Redesigning a minibinder for a HIT domain-containing protein

The target is a HIT domain-containing protein with this sequence: MVDDCIFCKIIAGDIPSSKVYEDEEILAFLDISQVTPGHTLVVPKKHARNLLEMDETATAQLFARVSKVAKKVEAATQAKGMNIISNMEEVSGQTVFHTHIHIIPRYSDQDELAISFTEHEPNFDQLATLADKIQNS

The starting minibinder is: GGDDDDDMRRIEEMIEELKEFMEEIRELSRRDKEDGIDVIDYFTHAYWILYFYKLLKDEDDDEDRKELKKFLLRALKAFKYHMELFERRLSQ

The two are predicted to dock like this:
């Protein structure tokens, strides 16, 4: 357990949280910000910086519970859809260096979550080159 | 004052800085200048720090207060780094 980690403090029970699921490996609790009603965090109890630091077994355990918790959140909130977000490293906006998965229930196009990007024309030669590079990394 | 008074003064100054930063992010988000993916962890992090500060103010036990202050100062310093990183990105 890392002394500077807020999520480790929550896991240890040193900071109260609104828990929605817990087992030996995983804790899920409501995010205080509530980007949409039911906004939930799912975290592994074993500290890891983000998904890039986790082994396959820990990752599989985490995502099995993400699915389970998402179903519970959907049933409780009547959400029409969901976003699953995990930011890895500062460039992606990560500021708490303990793996966490956001579950953000969605209800309509009026939800107060905006995600935008600049559209680009496809470049199929670049796709093939990049795919080969990733396969061989 | 003593070391305790100095630590509380530092914490309160950093909390005010954090609150000002959160107002800036809210304004940018409202104006569609920031993507929700880019700021969601900032909000999560900041709101947990503010909650931890509330717990510190309500804590009666001297040793628990001391531990909360140490943790809160480290958490605020870590968040300040991210505030500075965010501001640099805006100026680019």
């Amino acid at each position: 357990m890392v002394d500077d980690c807020i999520f480790c403090k929550i896991i240890a029970g040193d900071i109260p949280s609104s828990k929605v699921y817990e087992d030996e490996e995983i804790l899920a609790f409501l995010d205080i910000s509530q980007v949409t009603p039911g906004h939930t965090l799912v975290v592994p109890k074993k500290h890891a910086r983000n998904l890039l630091e986790m082994d396959e077994t820990a990752t599989a355990q985490l995502f099995a519970r993400v699915s389970k918790v998402a179903k519970k959140v959907e049933a409780a909130t009547q959400a029409k859809g969901m976003n699953i977000i995990s930011n890895m490293e500062e460039v992606s906006g990560q500021t708490v260096f303990h793996t966490h998965i956001h579950i953000i229930p969605r209800y309509s196009d009026q939800d107060e979550l905006a995600i935008s990007f600049t559209e680009h024309e496809p470049n199929f030669d670049q796709l093939a080159t990049l795919a080969d590079k990733i396969q061989n990394s | 004052g003593g070391d305790d008074d100095d630590d509380m003064r530092r914490i309160e100054e950093m909390i005010e800085e954090l609150k000002e930063f959160m107002e800036e992010i809210r304004e940018l988000s409202r104006r569609d200048k920031e993507d929700g993916i880019d700021v969601i962890d900032y909000f999560t992090h900041a709101y947990w720090i503010l909650y931890f500060y509330k717990l510190l103010k309500d804590e009666d036990d001297d040793e628990d207060r001391k531990e909360l202050k140490k943790f809160l100062l480290r958490a605020l310093k870590a968040f300040k780094y991210h505030m500075e990183l965010f501001e640099r990105r805006l100026s680019q």

All structures and effects on binding described here come from computation, and none from experiment.

Q: In the starting binder, Tyr42, His45 and His82 all touch target Thr95, the histidines through hydrogen bonds. If I introduce Y42F, H45D and H82Y, does predicted binding go down?

A: Yes, it drops, so the start remains the current lead. Those hydrogen bonds disappear and binder Phe42 only grazes Thr95. A looser hold on this target loop is the likely cause.

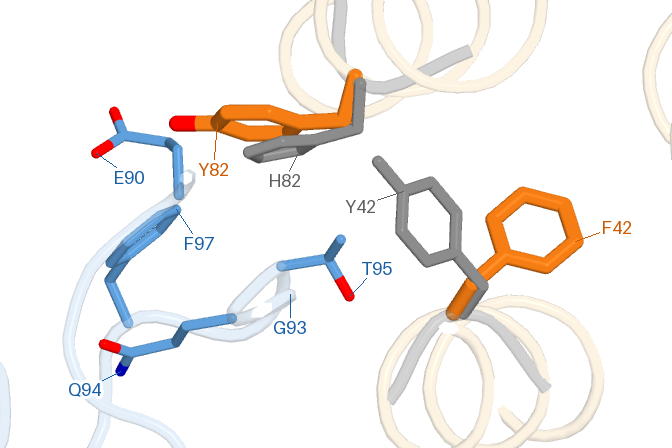
H82Y and Y42F near target Glu90, Thr95 and Phe97, with old side chains gray, new ones orange and target residues blue. Each close-up shows one of several predicted models, with close polar atoms joined by dashes; some don't hold up in repeat predictions, and the text doesn't count them.

Q: Binder Ile40 nestles against target Val35, His39, His102 and Ile104, Phe71 covers the target's N-terminal stretch, and Tyr81 skims Glu90. Do I40Y, F71L and Y81W raise predicted binding?

A: They don't; they lower it sharply. The model cannot place this mutant reliably. Tyrosine may be too bulky for the Ile40 site, but there are no contacts to check that against.

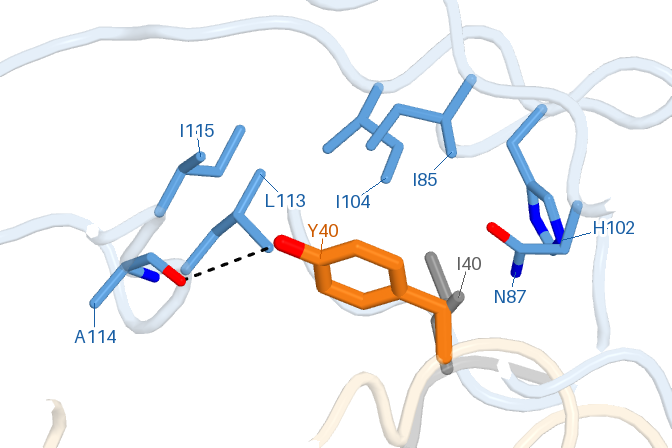
I40Y with target His102, Ile104 and Ile115.

Q: Binder Ile37 touches target Asn87 and Ile115, Thr44 hydrogen-bonds to Asp31, and Tyr47 lies on Ile32 and Ser33. Do I37P, T44V and Y47E improve modelled binding?

A: No, they make it worse. Binder Pro37 and Glu47 keep the old partners, but Val44 cannot hydrogen-bond to target Asp31. The missing hydroxyl may matter, although binder Trp48 picks up a bond to that aspartate.

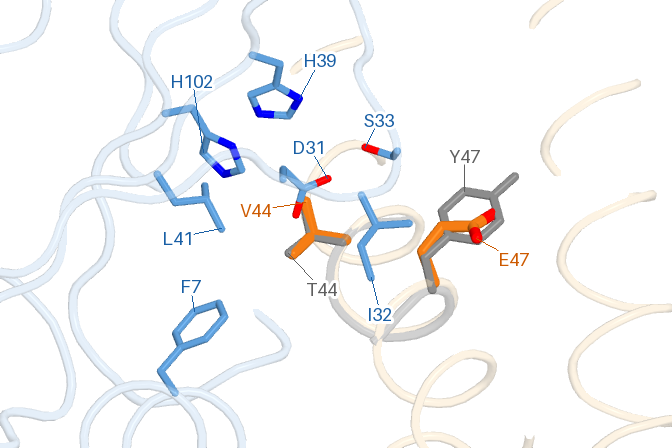
T44V and Y47E near target Asp31, Ile32 and Ser33.

Q: Binder Asp38 only brushes target Gly93, and Ala75 and Ala78 have no lasting contacts. What is the expected effect of D38R, A75V and A78K?

A: They are expected to enhance binding, and this mutant becomes the current lead. Arg38 hydrogen-bonds to the backbone of target Val91, Val75 meets Asp4 and Ile6, and Lys78 takes over the salt bridge to Asp4 from binder Arg74. Idle positions now reach the target, and added positive charge plausibly suits its acidic N-terminus.

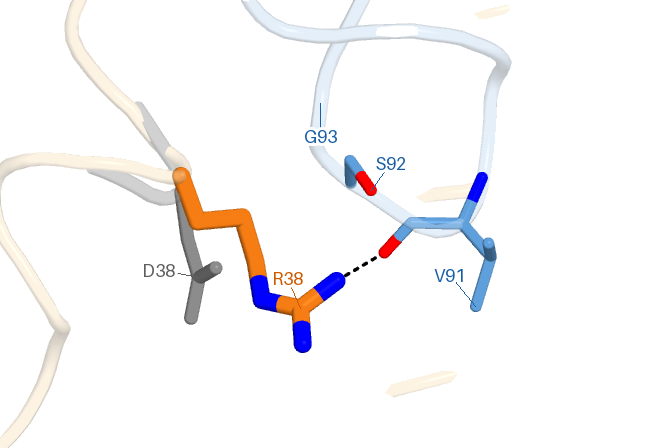
D38R beside target Val91, Ser92 and Gly93.

Q: Binder Trp48 spreads over a greasy target patch including Ile6, Ile10, Ile15, Phe29 and Ile32, while Thr44 bonds to Asp31 and Tyr81 skims Glu90. Are T44K, W48I and Y81R predicted to be affinity-enhancing, affinity-reducing or affinity-neutral?

A: Strongly affinity-reducing, by prediction. Binder Ile48 reaches only target Ile6, and Lys44 gains neighbours but loses the hydrogen bond. Uncovering the patch probably costs more than Arg81's new salt bridge to target Glu90 repays.

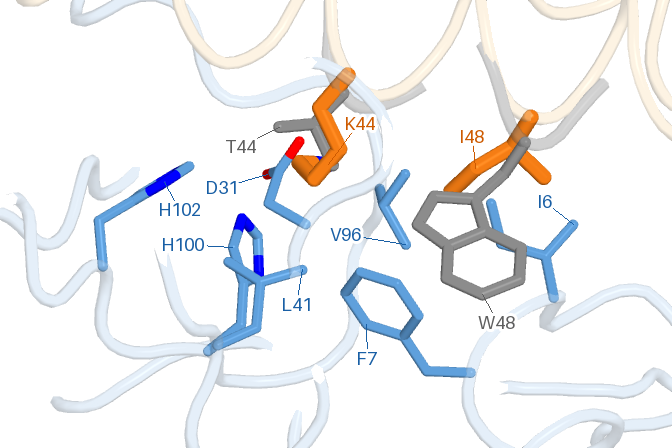
W48I and T44K near target Ile6, Phe7 and Asp31.

Q: Binder Gly36 pairs backbone to backbone with target Ala114, Asp41 hydrogen-bonds to Asn87, His100 and His102, and Tyr47 rests on Ile32 and Ser33. Should G36D, D41L and Y47E be avoided?

A: As a set, yes: predicted binding falls steeply, and no trustworthy complex emerges. Leucine cannot make the side-chain hydrogen bonds of binder Asp41, which makes D41L a reasonable suspect.

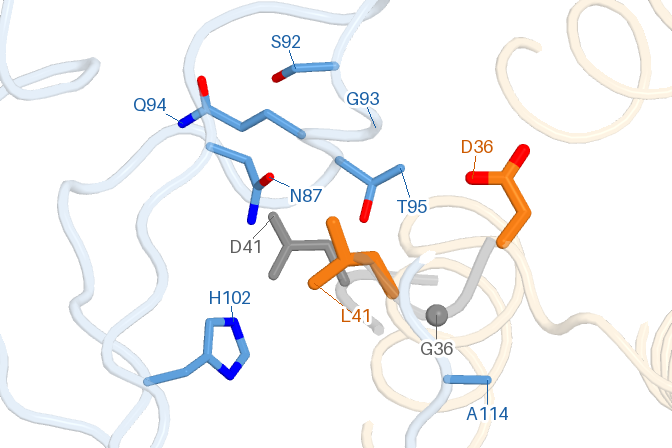
D41L and G36D near target Asn87, His102 and Ala114.

Q: Binder Ile40 and Asp41 both contact target His102, and Phe71 spans Asp3 to Ile6, plus Lys9. If I introduce I40V, D41R and F71Y, does computed binding go down?

A: Yes, a long way, and the binder's placement is again uncertain. I40V and F71Y are chemically modest, whereas D41R puts a long cation where a short anion sat. That points tentatively to the lost polar network.

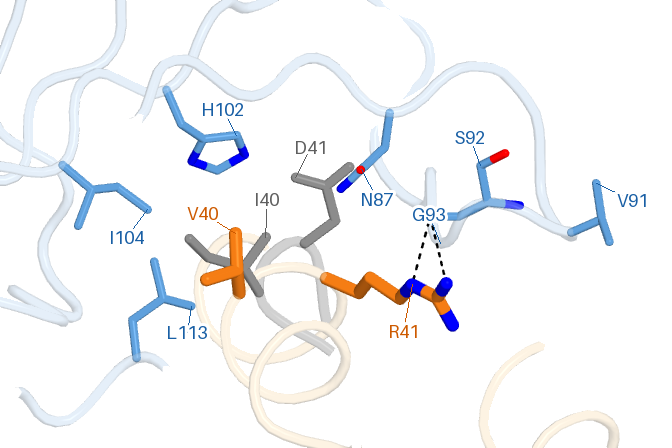
D41R and I40V near target Asn87, His102 and Ile104.

Q: Binder Phe43 grazes target Ser33, His45 hydrogen-bonds to Thr95, and His82 touches Thr95 and Phe97. Do F43Y, H45F and H82D raise predicted binding?

A: They don't; they lower it. Binder Tyr43 stays marginal, Phe45 reaches target Ile6 but gives up the Thr95 bond, and Asp82 loses Phe97. The design may miss both the polar group at 45 and the ring at 82.

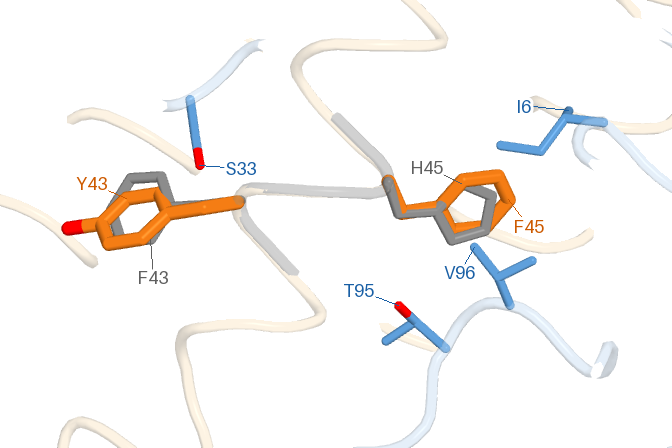
H45F and F43Y near target Ile6, Ser33, Thr95 and Val96.

Q: Binder Leu85 leans on target Glu90, while Leu68 and Leu90 make no persistent contact. Do L68M, L85R and L90V improve modelled binding?

A: Yes, and this mutant is now the current lead. Binder Arg85 forms a salt bridge with target Glu90, His82 hydrogen-bonds to the same residue, and Trp48 bonds to Asp31. Charge pairing is an appealing explanation, though Met68 and Val90, still off the interface, could act indirectly.

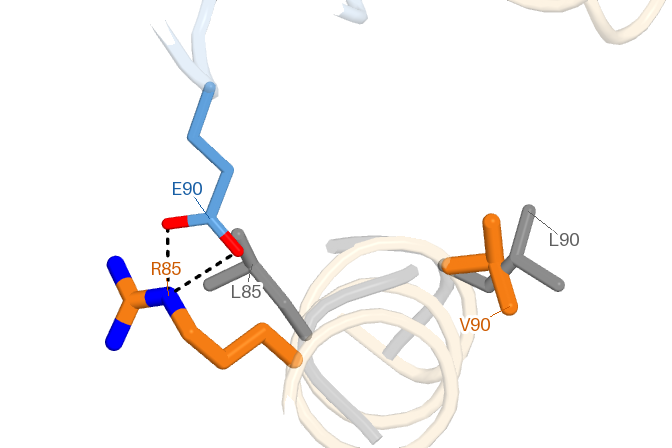
L85R and L90V, with target Glu90.

Q: Binder Glu34 has no regular partner, His45 hydrogen-bonds to target Thr95, and His82 to Glu90. What is the expected effect of E34S, H45E and H82Y?

A: They are expected to have essentially no effect, so the current lead stands. Ser34 just grazes target Ser116, Glu45 keeps a bond to Thr95, and Tyr82 keeps the histidine's packing without its hydrogen bond. Unlike aspartate, glutamate at 45 seems long enough to make the Thr95 bond.

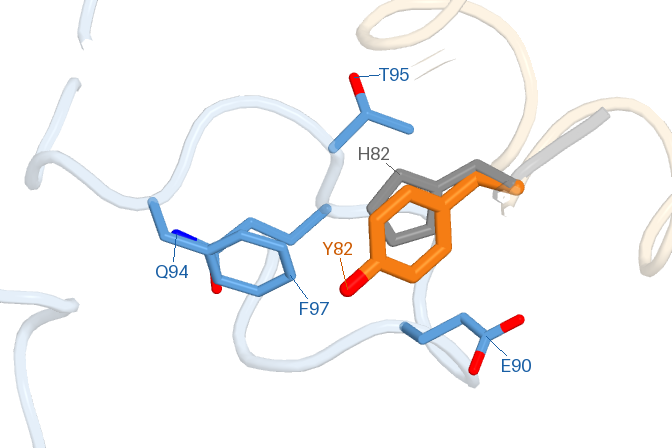
H82Y among target Glu90, Thr95 and Phe97.

Q: Binder Glu23 has no stable target contact, Gly36 bonds to the backbone of Ala114, and His82 touches Glu90, Thr95 and Phe97. How would the prediction categorise E23V, G36S and H82Y?

A: Roughly affinity-neutral, and they are not kept. Binder Val23 stays off the interface, while Ser36 preserves the backbone pairing and adds a bond to target Ala114. Tyr82 again keeps the packing, suggesting that either ring can serve.

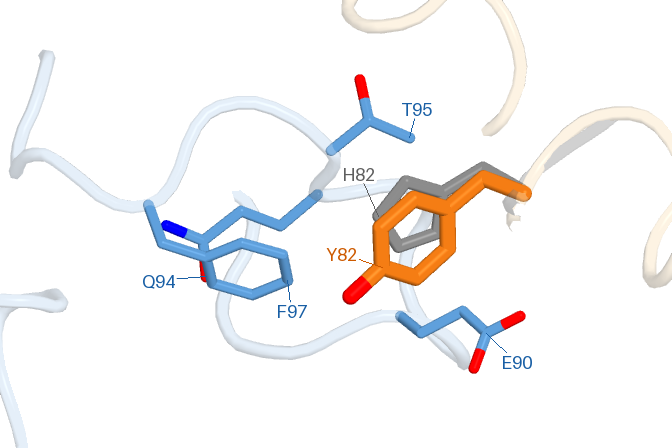
H82Y beside target Gln94, Thr95 and Phe97.

Q: Binder Ile49 touches target Ile6, Leu55 covers Ile15 and Pro16, and Arg85 pairs with Glu90. Should I49V, L55K and R85Q be avoided?

A: Together, yes, since predicted binding drops. Binder Val49 falls short of target Ile6, Lys55 lets go of Ile15, and Gln85 cannot form the salt bridge. Thinner hydrophobic cover is a plausible cause.

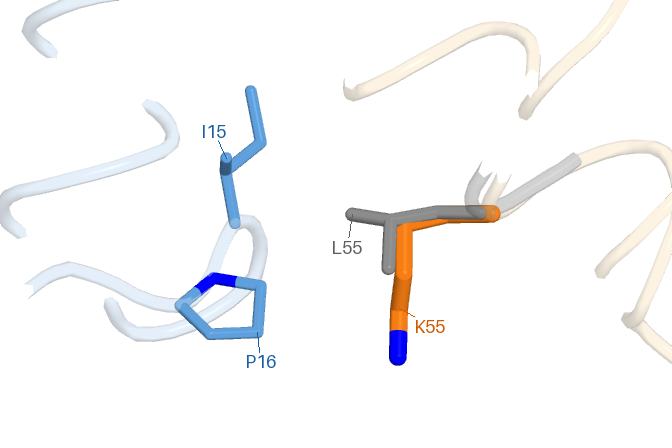
L55K beside target Ile15 and Pro16.

Q: Binder Arg38 bonds to the backbone of target Val91, Thr44 bonds to Asp31, and Leu55 lies on Ile15 and Pro16. If I introduce R38T, T44E and L55K, does computed binding go down?

A: Yes, it drops. Binder Thr38 loses the Val91 bond, Lys55 again misses Ile15, and Glu44 brings a negative charge close to target Asp31. Repulsion probably adds to the cost of the lost contacts.

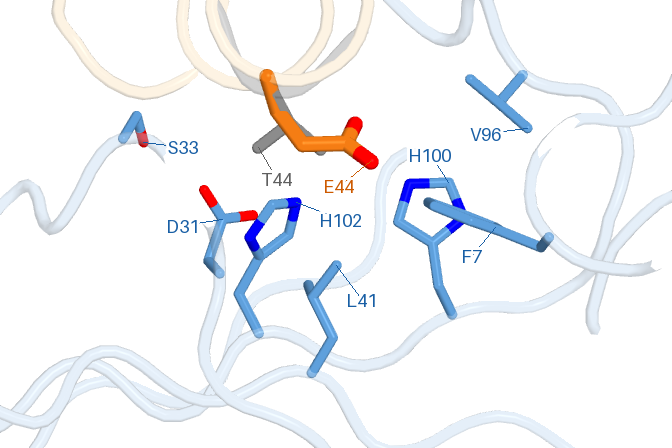
T44E near target Phe7, Asp31 and Leu41.

Q: Binder Tyr42 touches target Gly93 and Thr95, Tyr51 covers Ile15, Pro16 and Ile32, and Arg85 pairs with Glu90. Do Y42F, Y51M and R85Y raise predicted binding?

A: They don't; they lower it. Binder Phe42 hardly meets Thr95, Met51 retains only Ile32, and Tyr85 forms no salt bridge. Trp48 also slips off target Ile15 and Ser17, so the broad ring at 51 may help organise the hydrophobic patch.

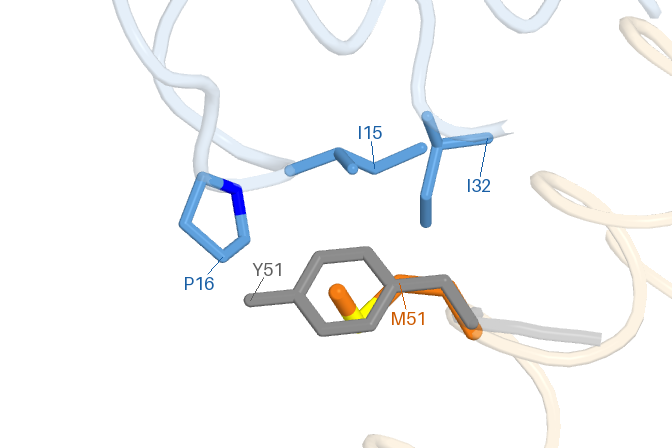
Y51M with target Ile15, Pro16 and Ile32.

Q: Binder Tyr47 lies on target Ile32 and Ser33, Tyr81 skims Glu90, and Arg85 pairs with it. Do Y47G, Y81F and R85Q improve modelled binding?

A: No, they are roughly neutral and are left behind. Binder Gly47 scarcely reaches the target, Phe81 stays peripheral and the salt bridge is gone. The contacts do not explain why this costs so little, but neither Tyr47 nor Arg85 appears indispensable.

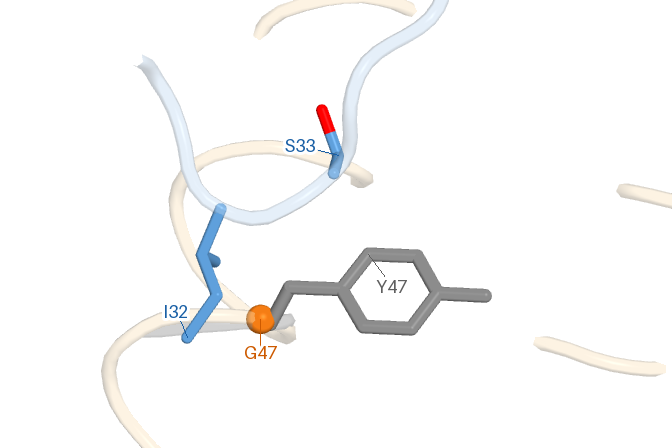
Y47G beside target Ile32 and Ser33.

Q: Binder Arg38 bonds to the backbone of target Val91, His45 bonds to Thr95, and Arg74 forms a salt bridge with Asp3. What is the expected effect of R38Q, H45E and R74K?

A: They are expected to leave binding about the same, so the current lead stays. Binder Gln38, Glu45 and Lys74 each preserve the interaction just named, which probably accounts for the tolerance.

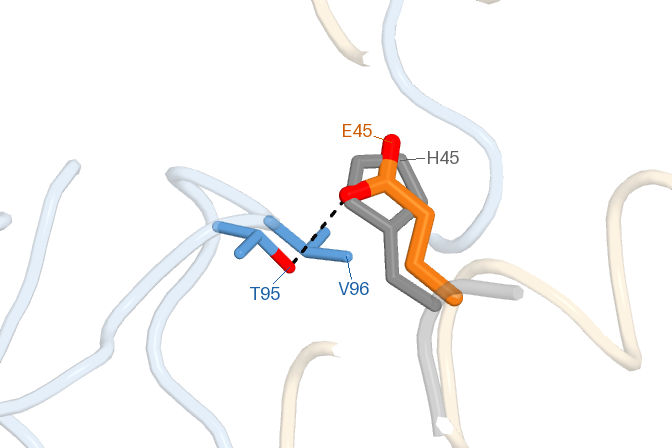
H45E beside target Thr95 and Val96.

The best design overall carries D38R, A75V and A78K together with L68M, L85R and L90V. It has a confidently modelled interface and is predicted to bind far better than the start: GGDDDDDMRRIEEMIEELKEFMEEIRELSRRDKEDGIRVIDYFTHAYWILYFYKLLKDEDDDEDRKEMKKFLLRVLKKFKYHMERFERRVSQ

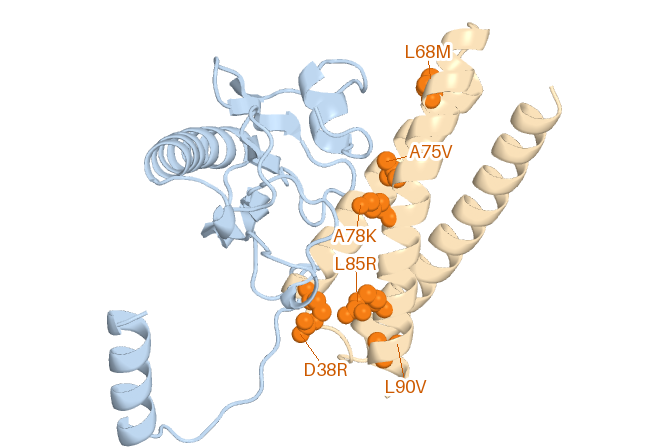
The final complex, with the target pale blue, the binder pale orange and side chains that differ from the start as orange spheres.

Every mutant combined several changes, so lessons about single positions are inferences. The predictions favor keeping the core of the binder's second helix: Ile40 against target Val35 and Ile104, Asp41 bonded to Asn87, His100 and His102, and a small hydroxyl-bearing Thr44 at Asp31. They also favor broad hydrophobic cover of the target's isoleucine-rich patch by Trp48, Ile49, Tyr51 and Leu55, with Phe71 over its N-terminal stretch.

Around target Thr95, they favor binder Tyr42, a hydrogen-bonding histidine or glutamate at 45, and histidine or tyrosine at 82. At the edges, they favor a long polar side chain at 38, valine at 75 and positive charge at 74 and 78, facing target Asp3 and Asp4. Arginine at 85 suits target Glu90 but seems optional. The changes to avoid, on these predictions, are replacing binder Asp41, shrinking the side chains over the hydrophobic patch, and putting charge at 44 or lysine at 55.